The target was a Fic family protein from Eubacteriales.

Target sequence: MKRTEEQLDAKQILSVIEKYSLALDLLDAYDHQNMKRPEGGNTIYILSYQECRKVIDSMGYGESSDVFGNEKDDSFKGSIGAIYQTFAGQEVYPSLEEKAANLLYFITKNHSFSDGNKRIAAAIFLYFMDRNQALFLDGEKIISDHTLVALTIMIAESRPEEKEMMISVIMNCLK

Starting binder: SIFEIFFKLSFKSISGDDGVLTAEEALELFKIFYPVQPDLFDDETLKEKLDYAFEQGTPEAKELFKEYYDIVYNQ

In silico complex, binder last:
Amino acid sequence: MKRTEEQLDAKQILSVIEKYSLALDLLDAYDHQNMKRPEGGNTIYILSYQECRKVIDSMGYGESSDVFGNEKDDSFKGSIGAIYQTFAGQEVYPSLEEKAANLLYFITKNHSFSDGNKRIAAAIFLYFMDRNQALFLDGEKIISDHTLVALTIMIAESRPEEKEMMISVIMNCLK
Amino acid sequence: SIFEIFFKLSFKSISGDDGVLTAEEALELFKIFYPVQPDLFDDETLKEKLDYAFEQGTPEAKELFKEYYDIVYNQ
Repeated sequence: MKRTEEQLDAKQILSVIEKYSLALDLLDAYDHQNMKRPEGGNTIYILSYQECRKVIDSMGYGESSDVFGNEKDDSFKGSIGAIYQTFAGQEVYPSLEEKAANLLYFITKNHSFSDGNKRIAAAIFLYFMDRNQALFLDGEKIISDHTLVALTIMIAESRPEEKEMMISVIMNCLK
Repeated sequence: SIFEIFFKLSFKSISGDDGVLTAEEALELFKIFYPVQPDLFDDETLKEKLDYAFEQGTPEAKELFKEYYDIVYNQ
């Protein structure tokens, strides 16, 4: 019996996460042993569009689609910028967890790419957590690869009115 | 619905099929979802799917699933 559409999506996303996480583990294992998380709870890594583009380009090397990671408009740059947005002088997403959850949500929902939106969302989420030295707790990932895949698929299938529910769930997975 | 997708991803792993989540992962995620949006369990179709999943699970999955089931039916 053929797998469902969700099972095929899950397999594709998981494959990217596993390959990319291994590469991140090798690079970050060296750095993490020699680094401390900065004191002061408001020092969150500022993710640039250019570094995200490099991550996406490295993913595309192994992908089967000719249009993987091809941006349709400026919305991807907007998604990255949005997690640092302020309103009335206050950050809209002040915590790491809020920024990470909304980053995963925005990239998944904004459909910025011709192909690879869910895979890119998961990879950029992991990259952001890793740059904040928050991907691992006591040598284990704070969120399992399978749970990240499931959340990404559920975001993609959610309706806009379910956004706050999805954000809250993702944030609680990161506690 | 989002819960229909959740059960597709969970039910197969609880029954031992090709699923995305293990029974433990599905239970942990459900414990997070339920307090956030409890009114999603007003759907009688979801309740029927939950009953079916509980009855069809392996003995180990049923044991882990008991807390999940109790949350839905006994609060």

Every structure and binding change described here was computed by a model, and none was measured.

## Trial 1

We began with p.Ile5Leu + p.Glu25Ser + p.Leu29Ala + p.Ile32Val in the binder. Ile5 lay against the target's Glu6 and Glu157, and Glu25 hydrogen-bonded to its Ser144. Leu29 grazed a nonpolar patch around target Met154, while Ile32 rested on target Val169, Asn172 and Cys173.

The variant was expected to be a much weaker binder and could not be placed reliably. Shortening several side chains at once may have left too little contact. The starting design remained the reference, our best so far.

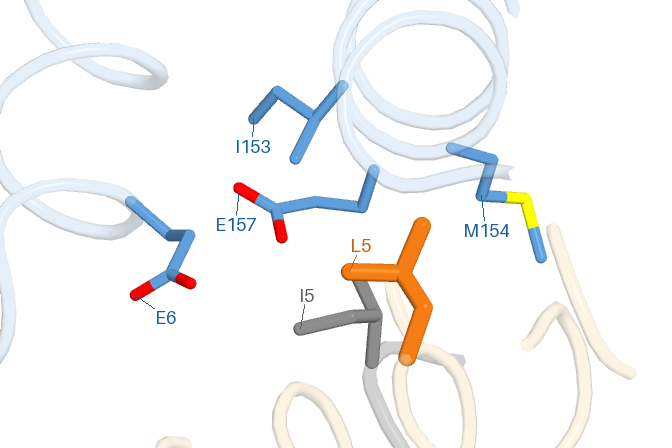
Replacement p.Ile5Leu near target Glu6, Ile153, Met154 and Glu157, with the old side chain gray, the new one orange and target residues blue. Throughout, dashed lines are the polar contacts of just the one model drawn; a bond that most other predictions lack is treated as absent in the text.

## Trial 2

Next came p.Lys12Glu + p.Glu25Asp. The binder's Lys12 only brushed target Gln7, and Glu25 had its hydrogen bond to target Ser144.

This pair was predicted to bind far more tightly and became the reference. Glu12 hydrogen-bonded to target Thr4, and Asp25 kept the Ser144 bond. Elsewhere, binder Ile2 gained a backbone hydrogen bond to target Glu162, and binder Asp18 a salt bridge to target Lys11, although binder Phe33 left target Met165. The added polar contacts plausibly helped, but we could not credit either replacement alone.

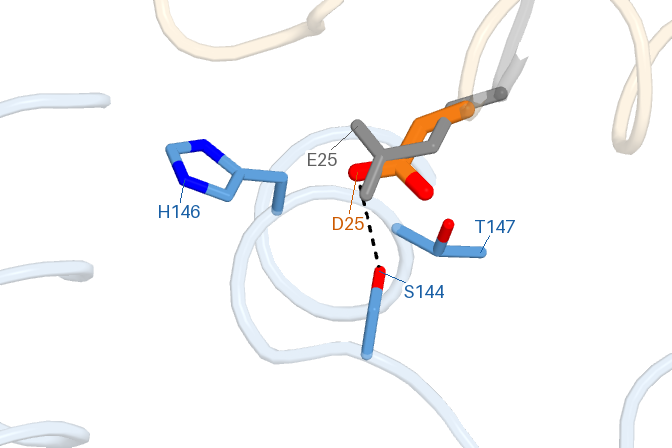
Replacement p.Glu25Asp beside target Ser144, His146 and Thr147.

## Trial 3

Consider p.Phe6Leu + p.Asp25Ser. The binder's Phe6 sat against target Met154, and Asp25 was bonded to target Ser144.

The predicted effect was strongly negative. Leu6 still reached Met154, but Ser25 lost the hydrogen bond, and binder Leu9 slipped off target Ile153. Serine was probably a poor stand-in for the carboxylate, though the smaller side chain at position 6 may also have mattered.

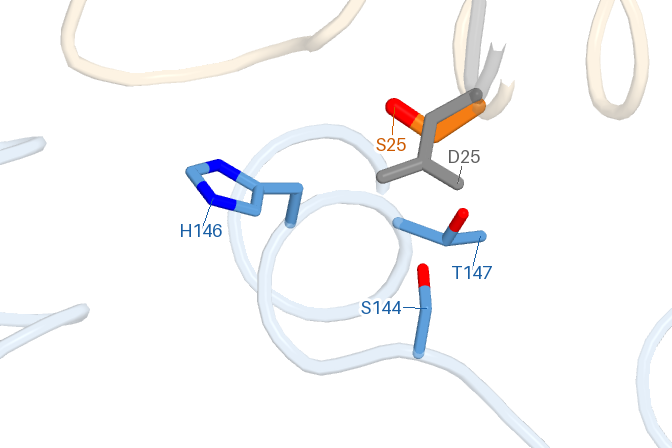
Replacement p.Asp25Ser beside target Ser144, His146 and Thr147.

## Trial 4

With p.Leu29Tyr + p.Ile32Asn we moved to the binder's second helix. Leu29 lightly touched target Ala150, Leu151, Met154, Val169 and Cys173, and Ile32 covered target Val169, Asn172 and Cys173.

The pair was computed to be highly unfavorable, with no dependable binding geometry. A bulky phenol and a polar amide may both have been awkward on this largely greasy surface.

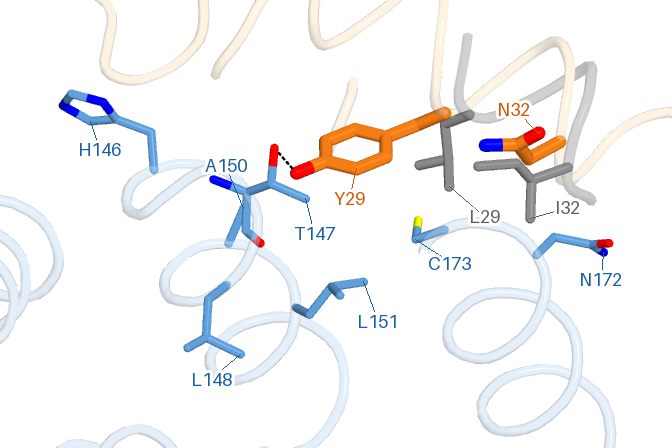
Replacements p.Leu29Tyr + p.Ile32Asn near target Ala150, Leu151, Asn172 and Cys173.

## Trial 5

Then we had p.Ile5Val + p.Glu12Ala + p.Asp18Asn + p.Leu29Phe. Ile5 contacted target Met154 and Glu157, Glu12 bonded to target Thr4, and Asp18 formed salt bridges with target Arg3 and Lys11. Leu29 skirted the nonpolar patch.

The set was predicted to impair binding severely, and its placement was uncertain. Alanine offers no side-chain hydrogen bond and asparagine no salt bridge, but the two hydrophobic replacements could equally have been responsible.

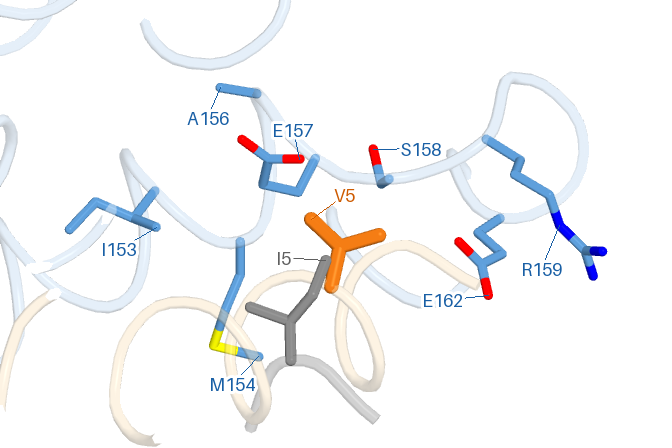
Replacement p.Ile5Val, overlaid on the earlier pose, near target Ile153, Met154 and Glu157.

## Trial 6

This trial combined p.Phe11Tyr + p.Glu12Leu + p.Asp18Glu + p.Asp25Phe. Phe11 had no lasting target contact, while the three acidic residues held the polar links to target Thr4, Arg3, Lys11 and Ser144.

A much weaker binder was expected, and no reliable complex emerged. Leucine and phenylalanine side chains cannot replace the hydrogen bonds at positions 12 and 25, which may have contributed.

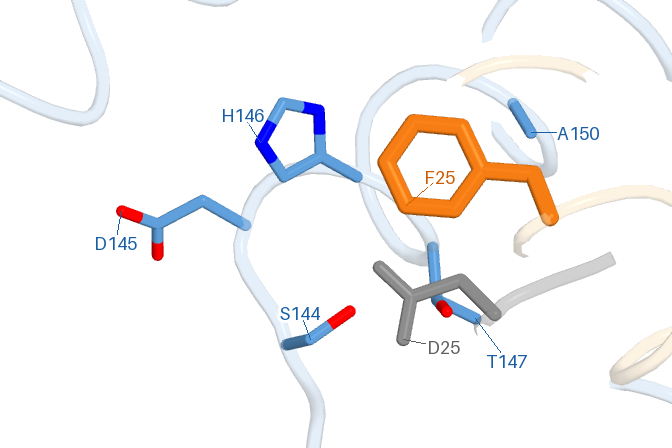
Replacement p.Asp25Phe, overlaid on the earlier pose, near target Ser144, His146 and Thr147.

## Trial 7

Now take p.Ile5Asn + p.Ile32Phe. The first isoleucine met target Met154 and Glu157, and the second met target Val169, Asn172 and Cys173.

The variant was predicted to bind far more weakly, and the model could not settle its position. Valine, asparagine and phenylalanine at 32 had now all accompanied large predicted losses, suggesting a preference for isoleucine's shape, although none was tried alone.

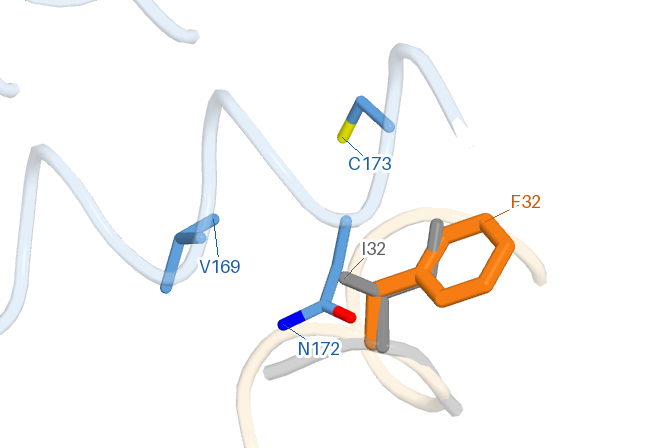
Replacement p.Ile32Phe beside target Val169, Asn172 and Cys173.

## Trial 8

In the binder's first helix, p.Phe6Tyr + p.Lys8Pro changed the ring against target Met154 and the lysine paired with target Glu6.

These replacements were computed to be very unfavorable, leaving the docking in doubt. Proline lacks a backbone amide hydrogen and may have disrupted the helix, so we learned little about the tyrosine.

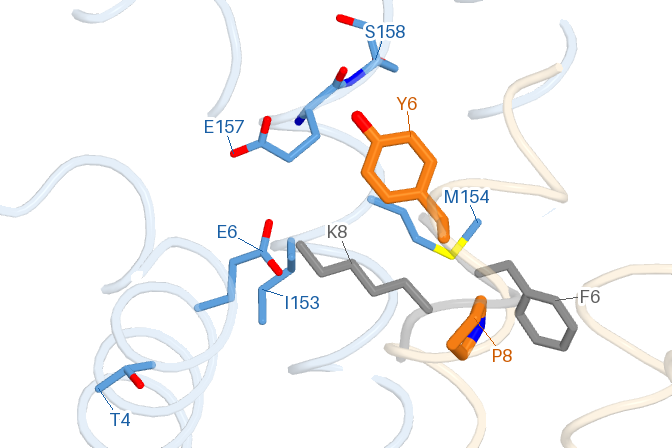
Replacements p.Phe6Tyr + p.Lys8Pro near target Glu6, Ile153, Met154 and Glu157.

## Trial 9

We turned to p.Ile5Tyr + p.Gln37Met. Ile5 lay on target Met154 and Glu157, and Gln37 on target Met165.

Binding was predicted to be greatly impaired. Yet Met37 retained Met165, and Tyr5 kept its neighbors while also reaching target Glu6 and Ile153. Binder Leu9, however, lost Ile153, so the large ring may have displaced a useful contact.

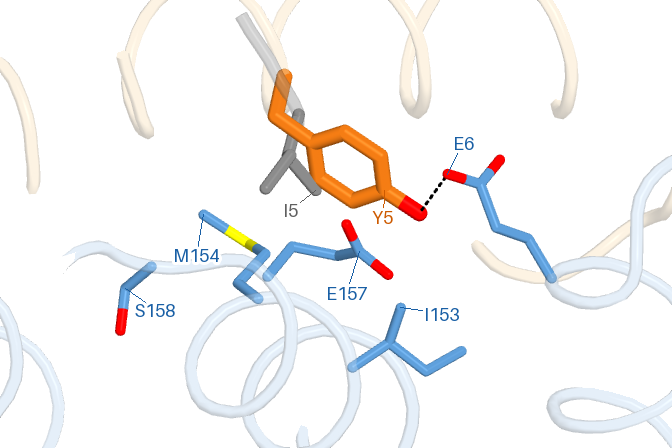
Replacement p.Ile5Tyr among target Glu6, Ile153, Met154 and Glu157.

## Trial 10

The next pair was p.Ala23Tyr + p.Leu40Lys. Ala23 made no persistent contact with the target, and Leu40 leaned on target Met165.

The predicted effect was positive, and this design became the reference. Neither new side chain engaged the target steadily, so the contacts did not explain the gain. They did suggest that leucine at 40 was dispensable.

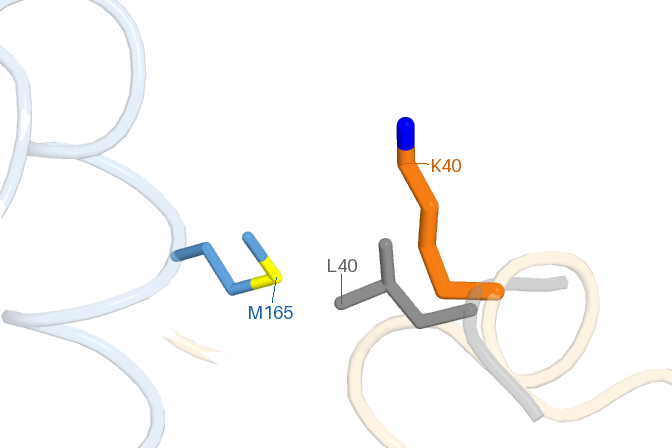
Replacement p.Leu40Lys with target Met165.

## Trial 11

With p.Ile5Met + p.Leu29His, we revisited the isoleucine on target Met154 and Glu157 and the leucine bordering the nonpolar patch.

This design was expected to be a far weaker binder and had no trustworthy orientation. Alanine, tyrosine, phenylalanine and histidine at 29 had all appeared in such variants. Despite its light contact, leucine may have helped hold the binder's helices in place, though other replacements always clouded the comparison.

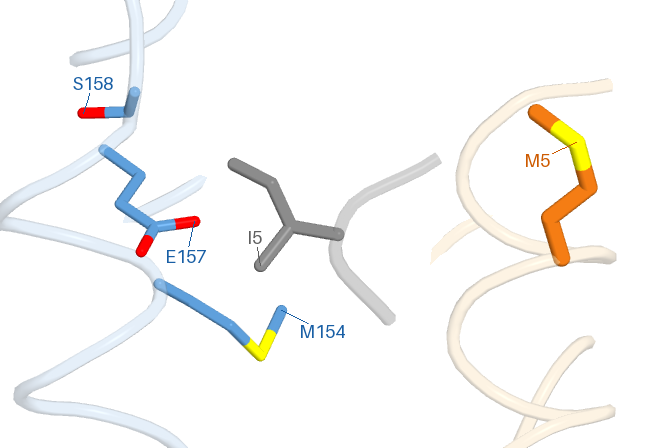
Replacement p.Ile5Met, overlaid on the earlier pose, near target Met154, Glu157 and Ser158.

## Trial 12

Here we had p.Ser1Asn + p.Phe3Leu + p.Ile5Tyr + p.Leu21Met. On the target, Ser1 grazed Glu162, Phe3 met Met165, Ile5 met Met154 and Glu157, and Leu21 covered Ala150.

The combination was predicted to bind much more weakly, without a credible bound arrangement. Tyrosine at 5 was again a suspect, but its effect could not be separated from the rest.

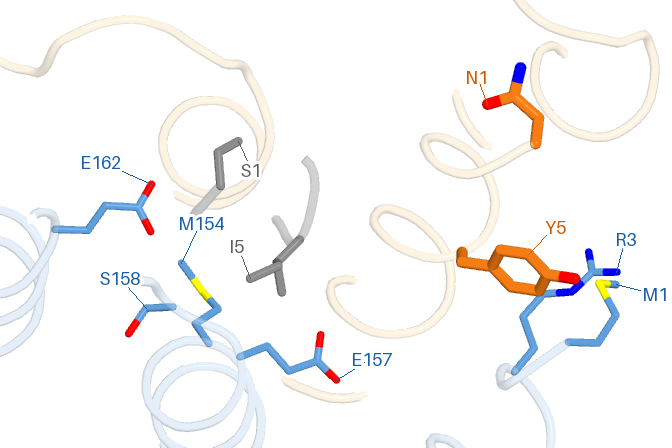
Replacements p.Ile5Tyr + p.Ser1Asn, overlaid on the earlier pose, near target Met154, Glu157, Ser158 and Glu162.

## Trial 13

Next was p.Leu9Trp + p.Glu12Tyr. Leu9 nestled against target Ala150 and Ile153. In this reference, Glu12 touched target Arg3 and lay near the similarly charged target Glu6.

The result was computed to be strongly unfavorable. Trp9 kept Ile153 but left Ala150 for target Glu6, Gln7 and Ala10, while Tyr12 only skimmed target Arg3 and Gln7. The indole was perhaps too large for the site that leucine had filled.

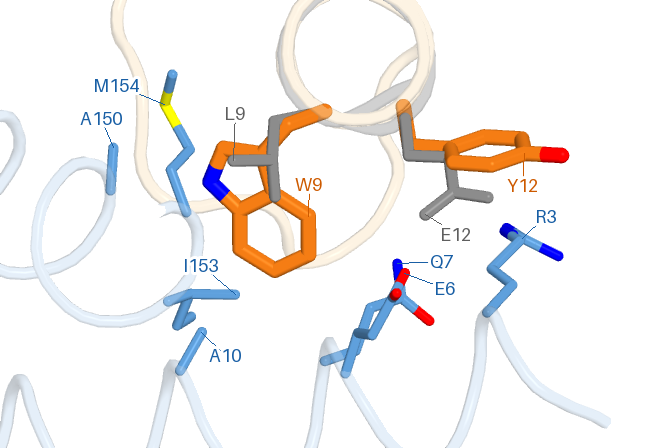
Replacements p.Leu9Trp + p.Glu12Tyr near target Arg3, Glu6, Gln7, Ala150 and Ile153.

## Trial 14

Consider p.Phe3His + p.Ile5Thr + p.Lys8Glu + p.Leu9Ile. On the target, Phe3 contacted Met165, Ile5 contacted Met154 and Glu157, Lys8 formed a salt bridge with Glu6, and Leu9 lay over Ala150 and Ile153.

The set was predicted to improve binding and became the reference. Thr5 and Ile9 preserved the old contacts, and binder Gly19 gained a backbone hydrogen bond to target His146. Against that, His3 had no steady partner, Glu8 sat near the negative charge of target Glu157, and binder Asp18 lost target Lys11. A subtly better fit of the helix and following loop may have outweighed these costs, but the contacts explained the gain only in part.

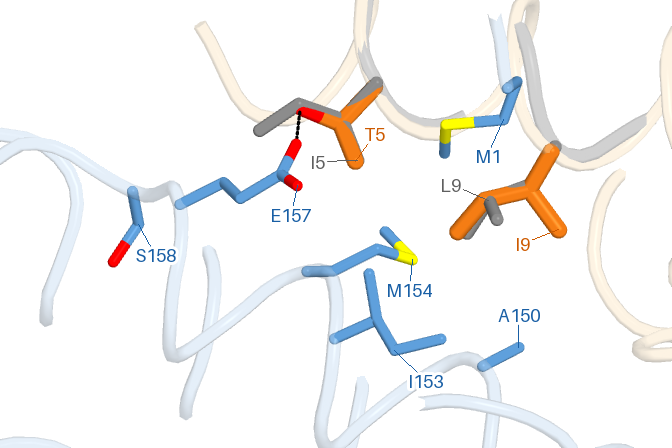
Replacements p.Leu9Ile + p.Ile5Thr near target Ala150, Ile153, Met154 and Glu157.

## Trial 15

We then had p.His3Phe + p.Ser15Ile + p.Asp18Ala + p.Pro35Lys. Of the old residues, only Asp18 had a steady target contact, with Gln7.

A weaker binder was expected, so the reference stood. Phe3 regained target Met165, Lys35 hydrogen-bonded to target Asn172, and Ile15 stayed unengaged. Binder Ile32 and Phe33 also picked up target Val169 and Met165, respectively. However, Ala18 hardly reached Gln7, binder Val20 lost target Ile153, and binder Glu8 approached the like charge of target Glu6. A loosened loop and added repulsion may have outweighed the new contacts.

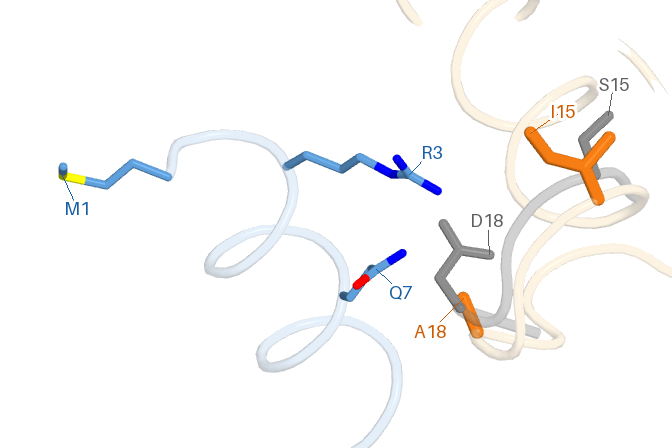
Replacements p.Asp18Ala + p.Ser15Ile near target Met1, Arg3 and Gln7.

## What the predictions favored

The best design came from trial 14 and also carried the replacements from trials 2 and 10. It was predicted to bind far more tightly than the start, with a confidently modelled interface.

Final binder: SIHETFFEISFESISGDDGVLTYEDALELFKIFYPVQPDKFDDETLKEKLDYAFEQGTPEAKELFKEYYDIVYNQ

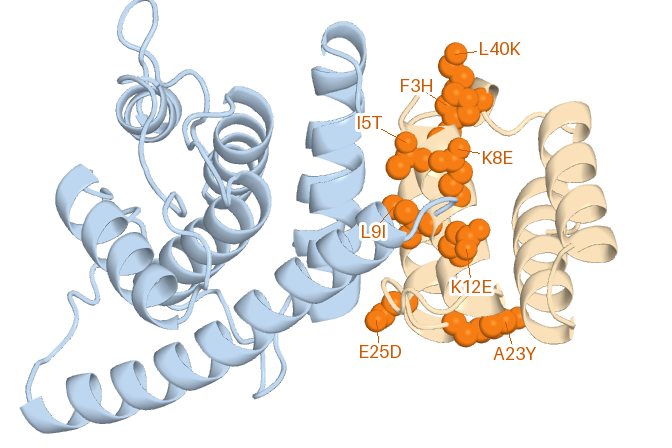
The whole final complex, with the target pale blue, the binder pale orange and side chains that differ from the start as orange spheres.

So what did this target want? The predictions favored hydrophobic cover over its helical face. Binder Ile2 lay on target Met165 and Met166, Phe6 and Phe33 on Met154, and Ile9, Val20 and Leu21 around Ala150. Binder Ile32 and Val36 covered the target stretch from Ser168 to Cys173, with Leu29 retained nearby. At binder position 5, compact, branched isoleucine or threonine featured in every favored design, although valine had appeared in a disfavored set.

Polar anchors completed the modelled interface: a carboxylate at binder position 25 for target Ser144, and backbone hydrogen bonds from binder Gly19 and Val20 to target His146 and from binder Ile2 to target Glu162. The favored designs also had Glu12 and Asp18, whose partners near the target's N-terminus varied.

The predictions disfavored sets with large rings at binder positions 5 or 9, proline at 8, loss of the acid at 25, or any tested replacement of Phe6, Leu29 or Ile32. Because replacements always came in groups, each of these preferences remained an inference.